Designing a minibinder against a BolA family regulator

Let's begin with a phenylalanine. It is the only one in our binding site, and it sits on a helix among charged neighbours, close to an exposed strand. The target it belongs to is a BolA family transcriptional regulator from Pseudomonadota.

Here is the target sequence: MTRRDQISQSLTHAFSPFVLEVIDESHKHAGHSGVPEGSSETHFKVKIGAEKLSTLSRVQAHRLINDVLKSFFEEGLHALSIEIMVS

And here is our starting binder, 91 residues long: QSLKNLSPEQRKLIKKIQKLQLKIIKKYLKDDKELQELGELMVEYAPYGLARLSPKELEKLIEKLEKEPEIIIKNIEGFVMKPDYKEIINQ

The two are predicted to dock like this:
């Protein structure tokens, strides 16, 4: 199971989102300093919309998402950007 | 790299980086409370991204942020929750 799938499963379990896109952007960083050529599953963009997140301030929503995903940084995730989607 | 496996030197330098990031956020985002709070959240979680760096790389990051503090501001404005700090060192 890919890290993309693991992130998707974790976010689905935590938030039951009405929209979720987990995009591996590692190829955009290949050959840059610190990112070996051919690297995968190190840089992700997450687009997520969920009713649980919609009731929170932007900061609180980012906190919950960050809590769910923080263990992935210990396992090889280098960077994460998040776009919170409205319904 | 688990946060529990950090060397004492890494822990000291990571704390110094977090203090520097907060100083930058307070200085450059004082008029935007939401972005300031988002930046503070990014700093709270920064050790998870910084743990990948050796003490020598952490020292290079301190120098980079002192010279170019707006890198942190641009990340916050772009909602980069966890920037790639190794890339920042080499920009």
């Amino acid at each position: 199971m890919t890290r993309r799938d693991q992130i998707s499963q974790s976010l689905t379990h935590a938030f039951s989102p009405f929209v979720l896109e987990v995009i591996d952007e590692s190829h955009k960083h290949a050959g840059h300093s610190g990112v070996p050529e051919g690297s995968s599953e190190t840089h992700f963009k997450v687009k997520i919309g969920a009713e649980k997140l919609s009731t929170l301030s932007r900061v609180q929503a980012h906190r919950l998402i960050n809590d769910v995903l923080k263990s992935f940084f210990e396992e090889g995730l280098h960077a994460l950007s998040i776009e919170i989607m409205v319904s | 790299q688990s946060l529990k496996n950090l060397s004492p030197e890494q822990r000291k330098l990571i704390k110094k980086i977090q203090k520097l990031q907060l100083k930058i956020i307070k200085k450059y985002l004082k008029d935007d409370k939401e972005l300031q709070e988002l930046g503070e959240l990014m700093v709270e979680y920064a050790p998870y991204g910084l743990a990948r760096l050796s003490p020598k790389e952490l020292e290079k990051l301190i120098e980079k942020l002192e010279k170019e503090p707006e890198i942190i501001i641009k990340n916050i404005e772009g909602f980069v929750m966890k920037p790639d700090y190794k890339e920042i060192i080499n920009q």

Every structure and binding outcome I describe is computed, and none is measured.

At the start, the binder lays its second helix along the target's helical surface, from Arg58 to Glu74. A binder loop makes backbone hydrogen bonds with the target strand at Leu80 and Ile82, and the residues after it reach target His29, Ser33 and His43. Each trial makes replacements in the best binder so far, which I call the template.

Trial 1. With Tyr45Glu and Arg52Thr, predicted binding suffers. Both sit in the second helix. The tyrosine lies against target Asn66, Asp67 and Lys70 and hydrogen-bonds to Asp67, whereas glutamate engages only Asn66. Threonine gives up the arginine's hydrogen bond to target His78, and more distant bonds to His43 and Ser33 also go. Either replacement could be responsible, and we keep the template.

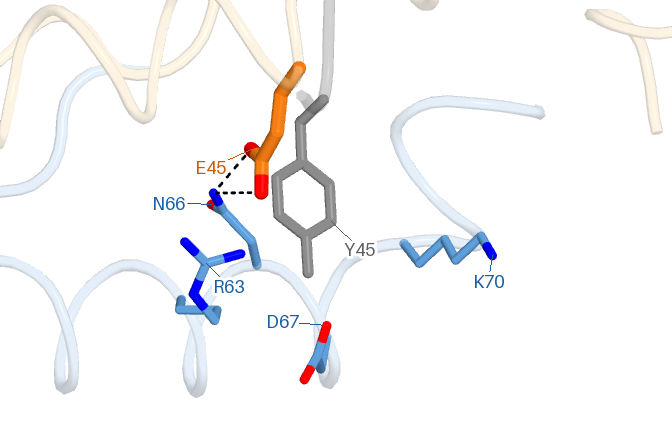
Binder Tyr45Glu beside target Arg63, Asn66, Asp67 and Lys70, with the old side chain gray, the new one orange and target residues blue. Only one of the repeated predictions is pictured each time, with dashes for its possible hydrogen bonds; the description keeps to bonds found in a majority of the models.

Trial 2. The predicted affinity of the Gln1Asn and Leu38Pro variant, set against the template, comes out far behind. Binder Gln1 has only a glancing contact to lose. Leu38, however, rests against target His62, and proline meets Val59 instead. Proline also lacks the backbone hydrogen a helix needs, so I suspect it disturbs the second helix.

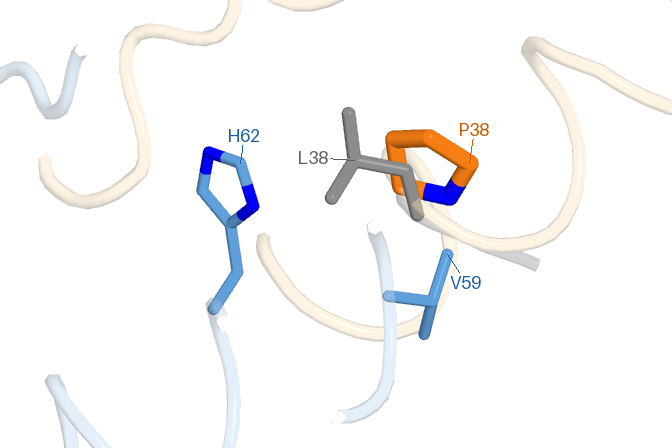
Binder Leu38Pro with target Val59 and His62.

Trial 3. On this prediction, Leu41Lys and Arg52Phe would make binding much weaker. Lysine keeps the leucine's contact with target His62 but loses Arg63, and the salt bridge from binder Glu44 to Arg63 disappears, perhaps because a positive charge is unwelcome there. Phenylalanine lies against target Gly76 and His78 but cannot supply the arginine's hydrogen bond.

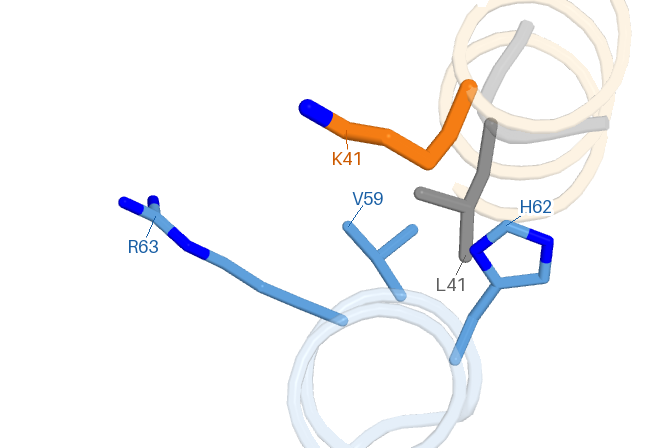
Binder Leu41Lys with target Val59, His62 and Arg63.

Trial 4. As for Tyr45Asn, Glu70Lys and Lys82Tyr, modelled binding improves. In the loop, Tyr82 keeps the lysine's contacts with target Phe73 and Leu80, backbone bond included, and adds Asn66 and Lys70, which the small Asn45 now only grazes. Binder position 70 stays off the interface. The new ring may take over surface the old one vacates, though we cannot separate the effects. All three replacements enter the template.

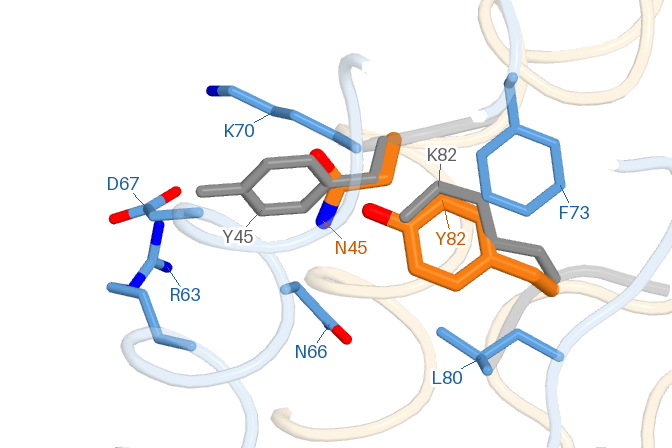
Binder Lys82Tyr and Tyr45Asn with target Asn66, Asp67, Lys70, Phe73 and Leu80.

Trial 5. The Ser2Asp, Glu44Ile and Asp84Arg variant falls far behind the template in computed affinity. In the template, Ser2 brushes target Glu74, Glu44 pairs with Arg63, and the loop's Asp84 hydrogen-bonds to His43. The variant cannot be placed reliably on the target, so we have no new contacts to inspect. Removing those acids is a plausible cause, but that is a guess.

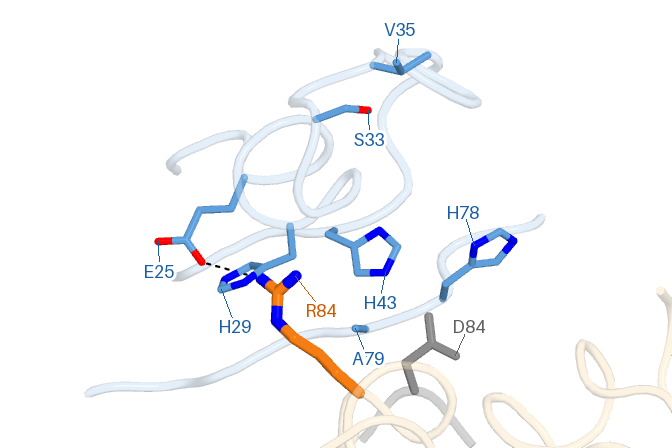
Binder Asp84Arg with target residues including His29, His43 and His78.

Trial 6. Arg52Asn and Val80Met are predicted to weaken binding. Asparagine leaves target His78 and only skims Phe73 and Leu77. In the loop, methionine makes faint contact with the target strand, much as valine does. The shortened reach at binder position 52 seems the likelier explanation.

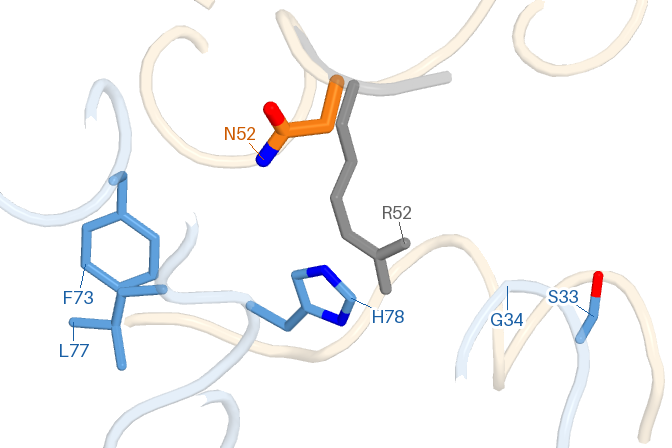
Binder Arg52Asn with target Phe73, Leu77 and His78.

Trial 7. With Glu37Leu and Lys86Gln, predicted binding is essentially unaffected. Leucine, in the second helix, sits against target Val59 just as glutamate does, which suggests this contact needs no charge. In the last helix, glutamine settles against target Ser33, which lysine only brushes, while binder Glu87 loses some contact with His29. The template stays as it is.

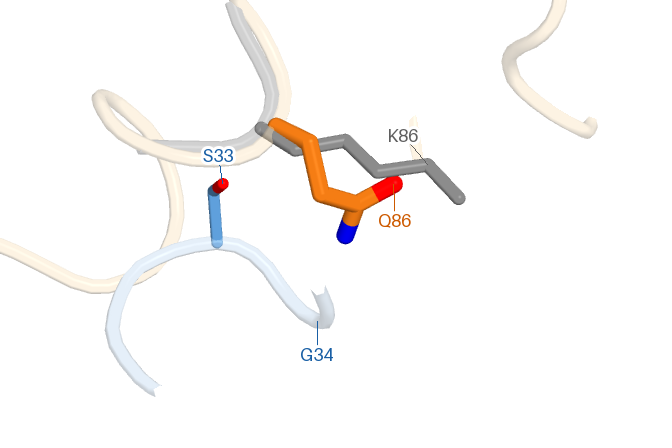
Binder Lys86Gln with target Ser33 and Gly34.

Trial 8. The expected affinity of the Gln1Arg, Glu37Val and Glu87Gln variant comes out far below the template's. The binder's first residue remains peripheral, and valine still meets target Val59. The clearest change is in the last helix, where Glu87 hydrogen-bonds to target His29 and His43. Glutamine keeps the His29 bond and touches Ser33 but lets go of His43, which may account for part of the drop.

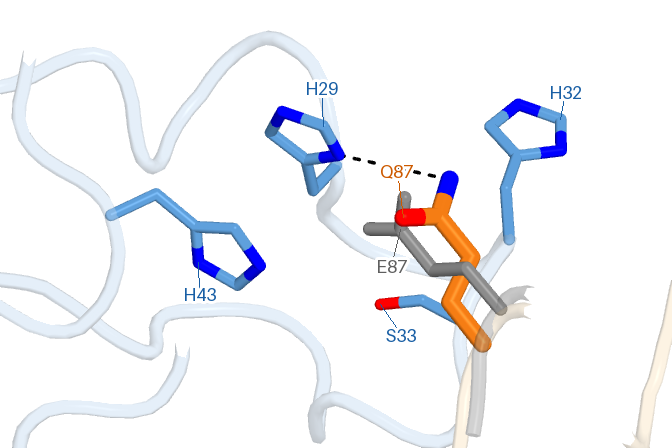
Binder Glu87Gln with target His29, His32, Ser33 and His43.

Trial 9. On this prediction, Glu34Tyr alone would make binding weaker. The glutamate, in the second helix, forms a salt bridge with target Arg58. Tyrosine still touches that arginine and hydrogen-bonds to it, but carries no charge. Binder Phe79 also loses target Arg58, and Tyr82 loses target Lys70. I infer that a neutral hydrogen bond is a poor substitute for the charge pair.

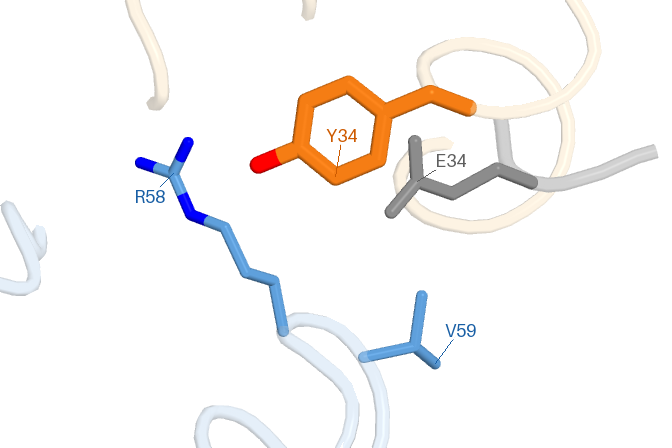
Binder Glu34Tyr with target Arg58 and Val59.

Trial 10. Turning to Glu44Asp and Tyr82Val, modelled binding is about the same. The shorter acid loses the salt bridge to target Arg63. Valine gives up target Asn66 and Lys70, adds Ala79, and keeps Phe73 and the backbone bond to Leu80. Meanwhile binder Leu41 and Asn45 engage Asn66, which may compensate. Neither replacement is carried forward.

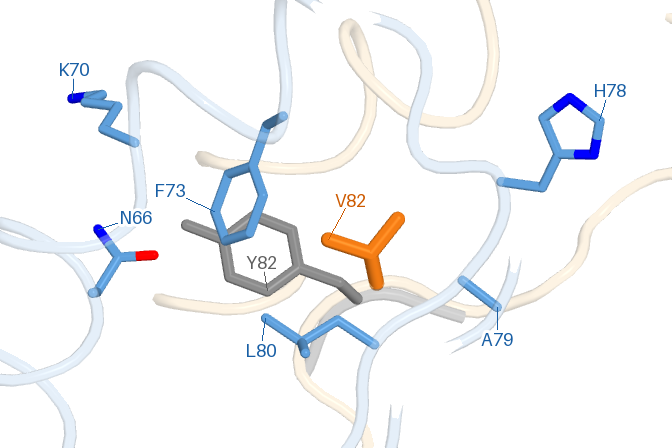
Binder Tyr82Val with target Asn66, Lys70, Phe73, Ala79 and Leu80.

Trial 11. The predicted affinity of the Phe79Glu and Tyr82Met variant, set against the template, comes out ahead. Where phenylalanine simply leans on target Arg58, glutamate forms a salt bridge with it and hydrogen-bonds to His62. Methionine holds on to target Phe73 and Leu80 while releasing Asn66 and Lys70. The loop's new polar bonds look like the source of the gain, although Phe79Glu is not tested alone. Both replacements join the template.

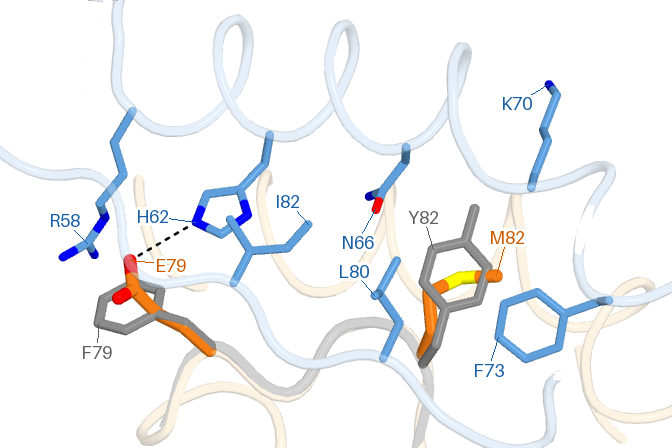
Binder Tyr82Met and Phe79Glu with target Arg58, His62, Phe73 and Leu80.

Trial 12. Glu34Gln, Arg52Lys and Glu79Lys are expected to make binding much weaker. Gln34 loses steady contact with the target, and Lys79 offers only a backbone bond to target Ile82, so Arg58 is left without its acidic partners. Lys52 trades target His78 for backbone atoms of Phe73 and Leu77. Swapping negative charge for positive near Arg58 probably costs a good deal.

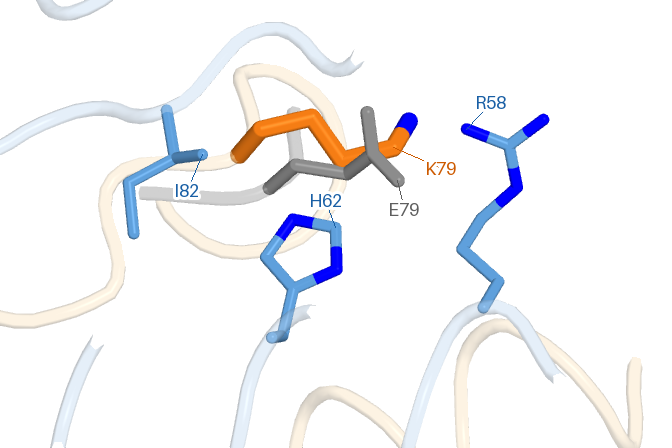
Binder Glu79Lys with target Arg58, His62 and Ile82.

Trial 13. With Tyr48Asp and Arg52Gln, computed binding suffers. The tyrosine, in the second helix, covers target Lys70 and Phe73, while aspartate scarcely reaches Phe73. Glutamine loses the hydrogen bond to target His78. A small acid seems a poor partner for an aromatic ring, but either replacement could explain the result.

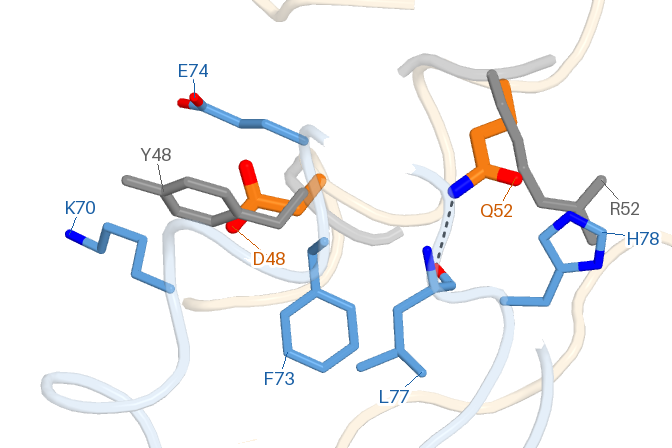
Binder Tyr48Asp and Arg52Gln with target Lys70, Phe73, Leu77 and His78.

Trial 14. The Asn45Trp variant comes out ahead of the template in predicted affinity. Asparagine only grazes target Asn66 and Lys70, whereas tryptophan spreads across Asn66, Asp67, Lys70 and Phe73. Binder Leu41 also gains contact with target Val59. Here we can credit a single replacement, presumably because its broad ring buries surface that asparagine leaves open. It enters the template.

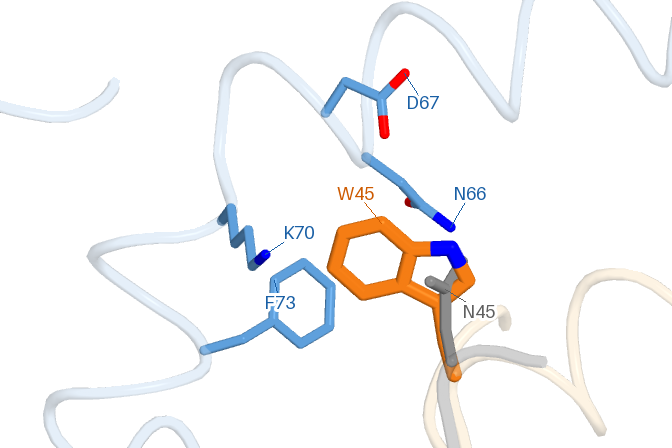
Binder Asn45Trp with target Asn66, Asp67, Lys70 and Phe73.

Trial 15. On this prediction, Glu34Tyr, Glu37Tyr and Pro83Trp would make binding far weaker. Tyr34 again turns the salt bridge with target Arg58 into a hydrogen bond, and binder Glu79 no longer nestles against that arginine. Tyr37 still meets target Val59, and the loop's Trp83, like proline, merely skims His78 and Ala79. The contacts do not fully explain why the loss exceeds that in trial 9.

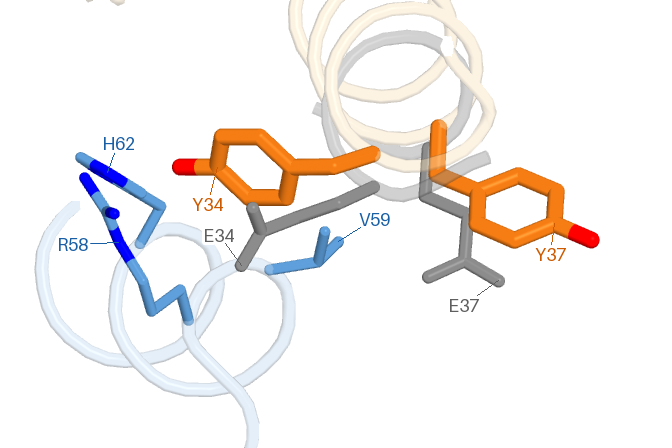
Binder Glu34Tyr and Glu37Tyr with target Arg58, Val59 and His62.

Trial 16. As for Val80Ile, predicted binding is essentially unaffected. Both branched side chains rest against target Ser81, and the extra carbon finds no new partner. The template keeps its valine.

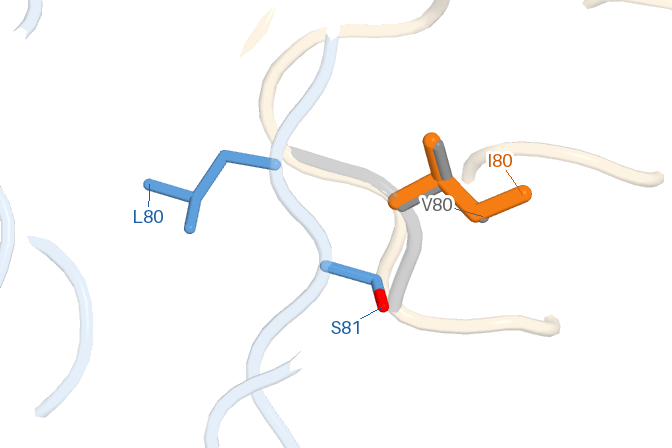
Binder Val80Ile with target Leu80 and Ser81.

So our best design is the template from trial 14, which is predicted to bind far better than the start, with a confidently modelled interface. Its net replacements are Tyr45Trp, Glu70Lys, Phe79Glu and Lys82Met.

Here is its sequence: QSLKNLSPEQRKLIKKIQKLQLKIIKKYLKDDKELQELGELMVEWAPYGLARLSPKELEKLIEKLEKEPKIIIKNIEGEVMMPDYKEIINQ

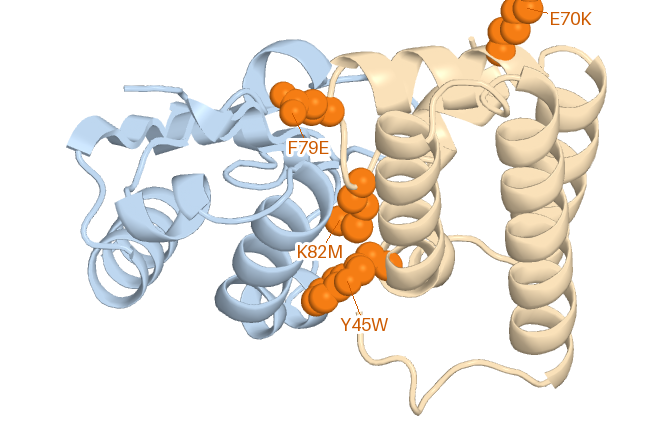
The whole final complex, with the target pale blue, the binder pale orange and side chains that differ from the start as orange spheres.

What, then, does this target want? The predictions favor glutamates at binder positions 34 and 79, both facing target Arg58, with the latter also bonding to His62. They favor tryptophan at 45, covering the target helix from Asn66 to Phe73, the phenylalanine we began with. The binder loop pairs its backbone with the target strand, and position 82 accommodates methionine, tyrosine or valine beside Phe73.

On evidence from combined replacements only, they also favor keeping binder Leu38 and Leu41 against target His62, Tyr48 against Phe73, Arg52 at His78, and the acids Asp84 and Glu87 near His43. There is some latitude for leucine at binder position 37, aspartate at 44 and isoleucine at 80. The predictions argue against proline in the second helix, smaller or neutral substitutes for Arg52, and positive charge beside the target's arginines. Most clearly, they disfavor taking an acidic partner away from target Arg58.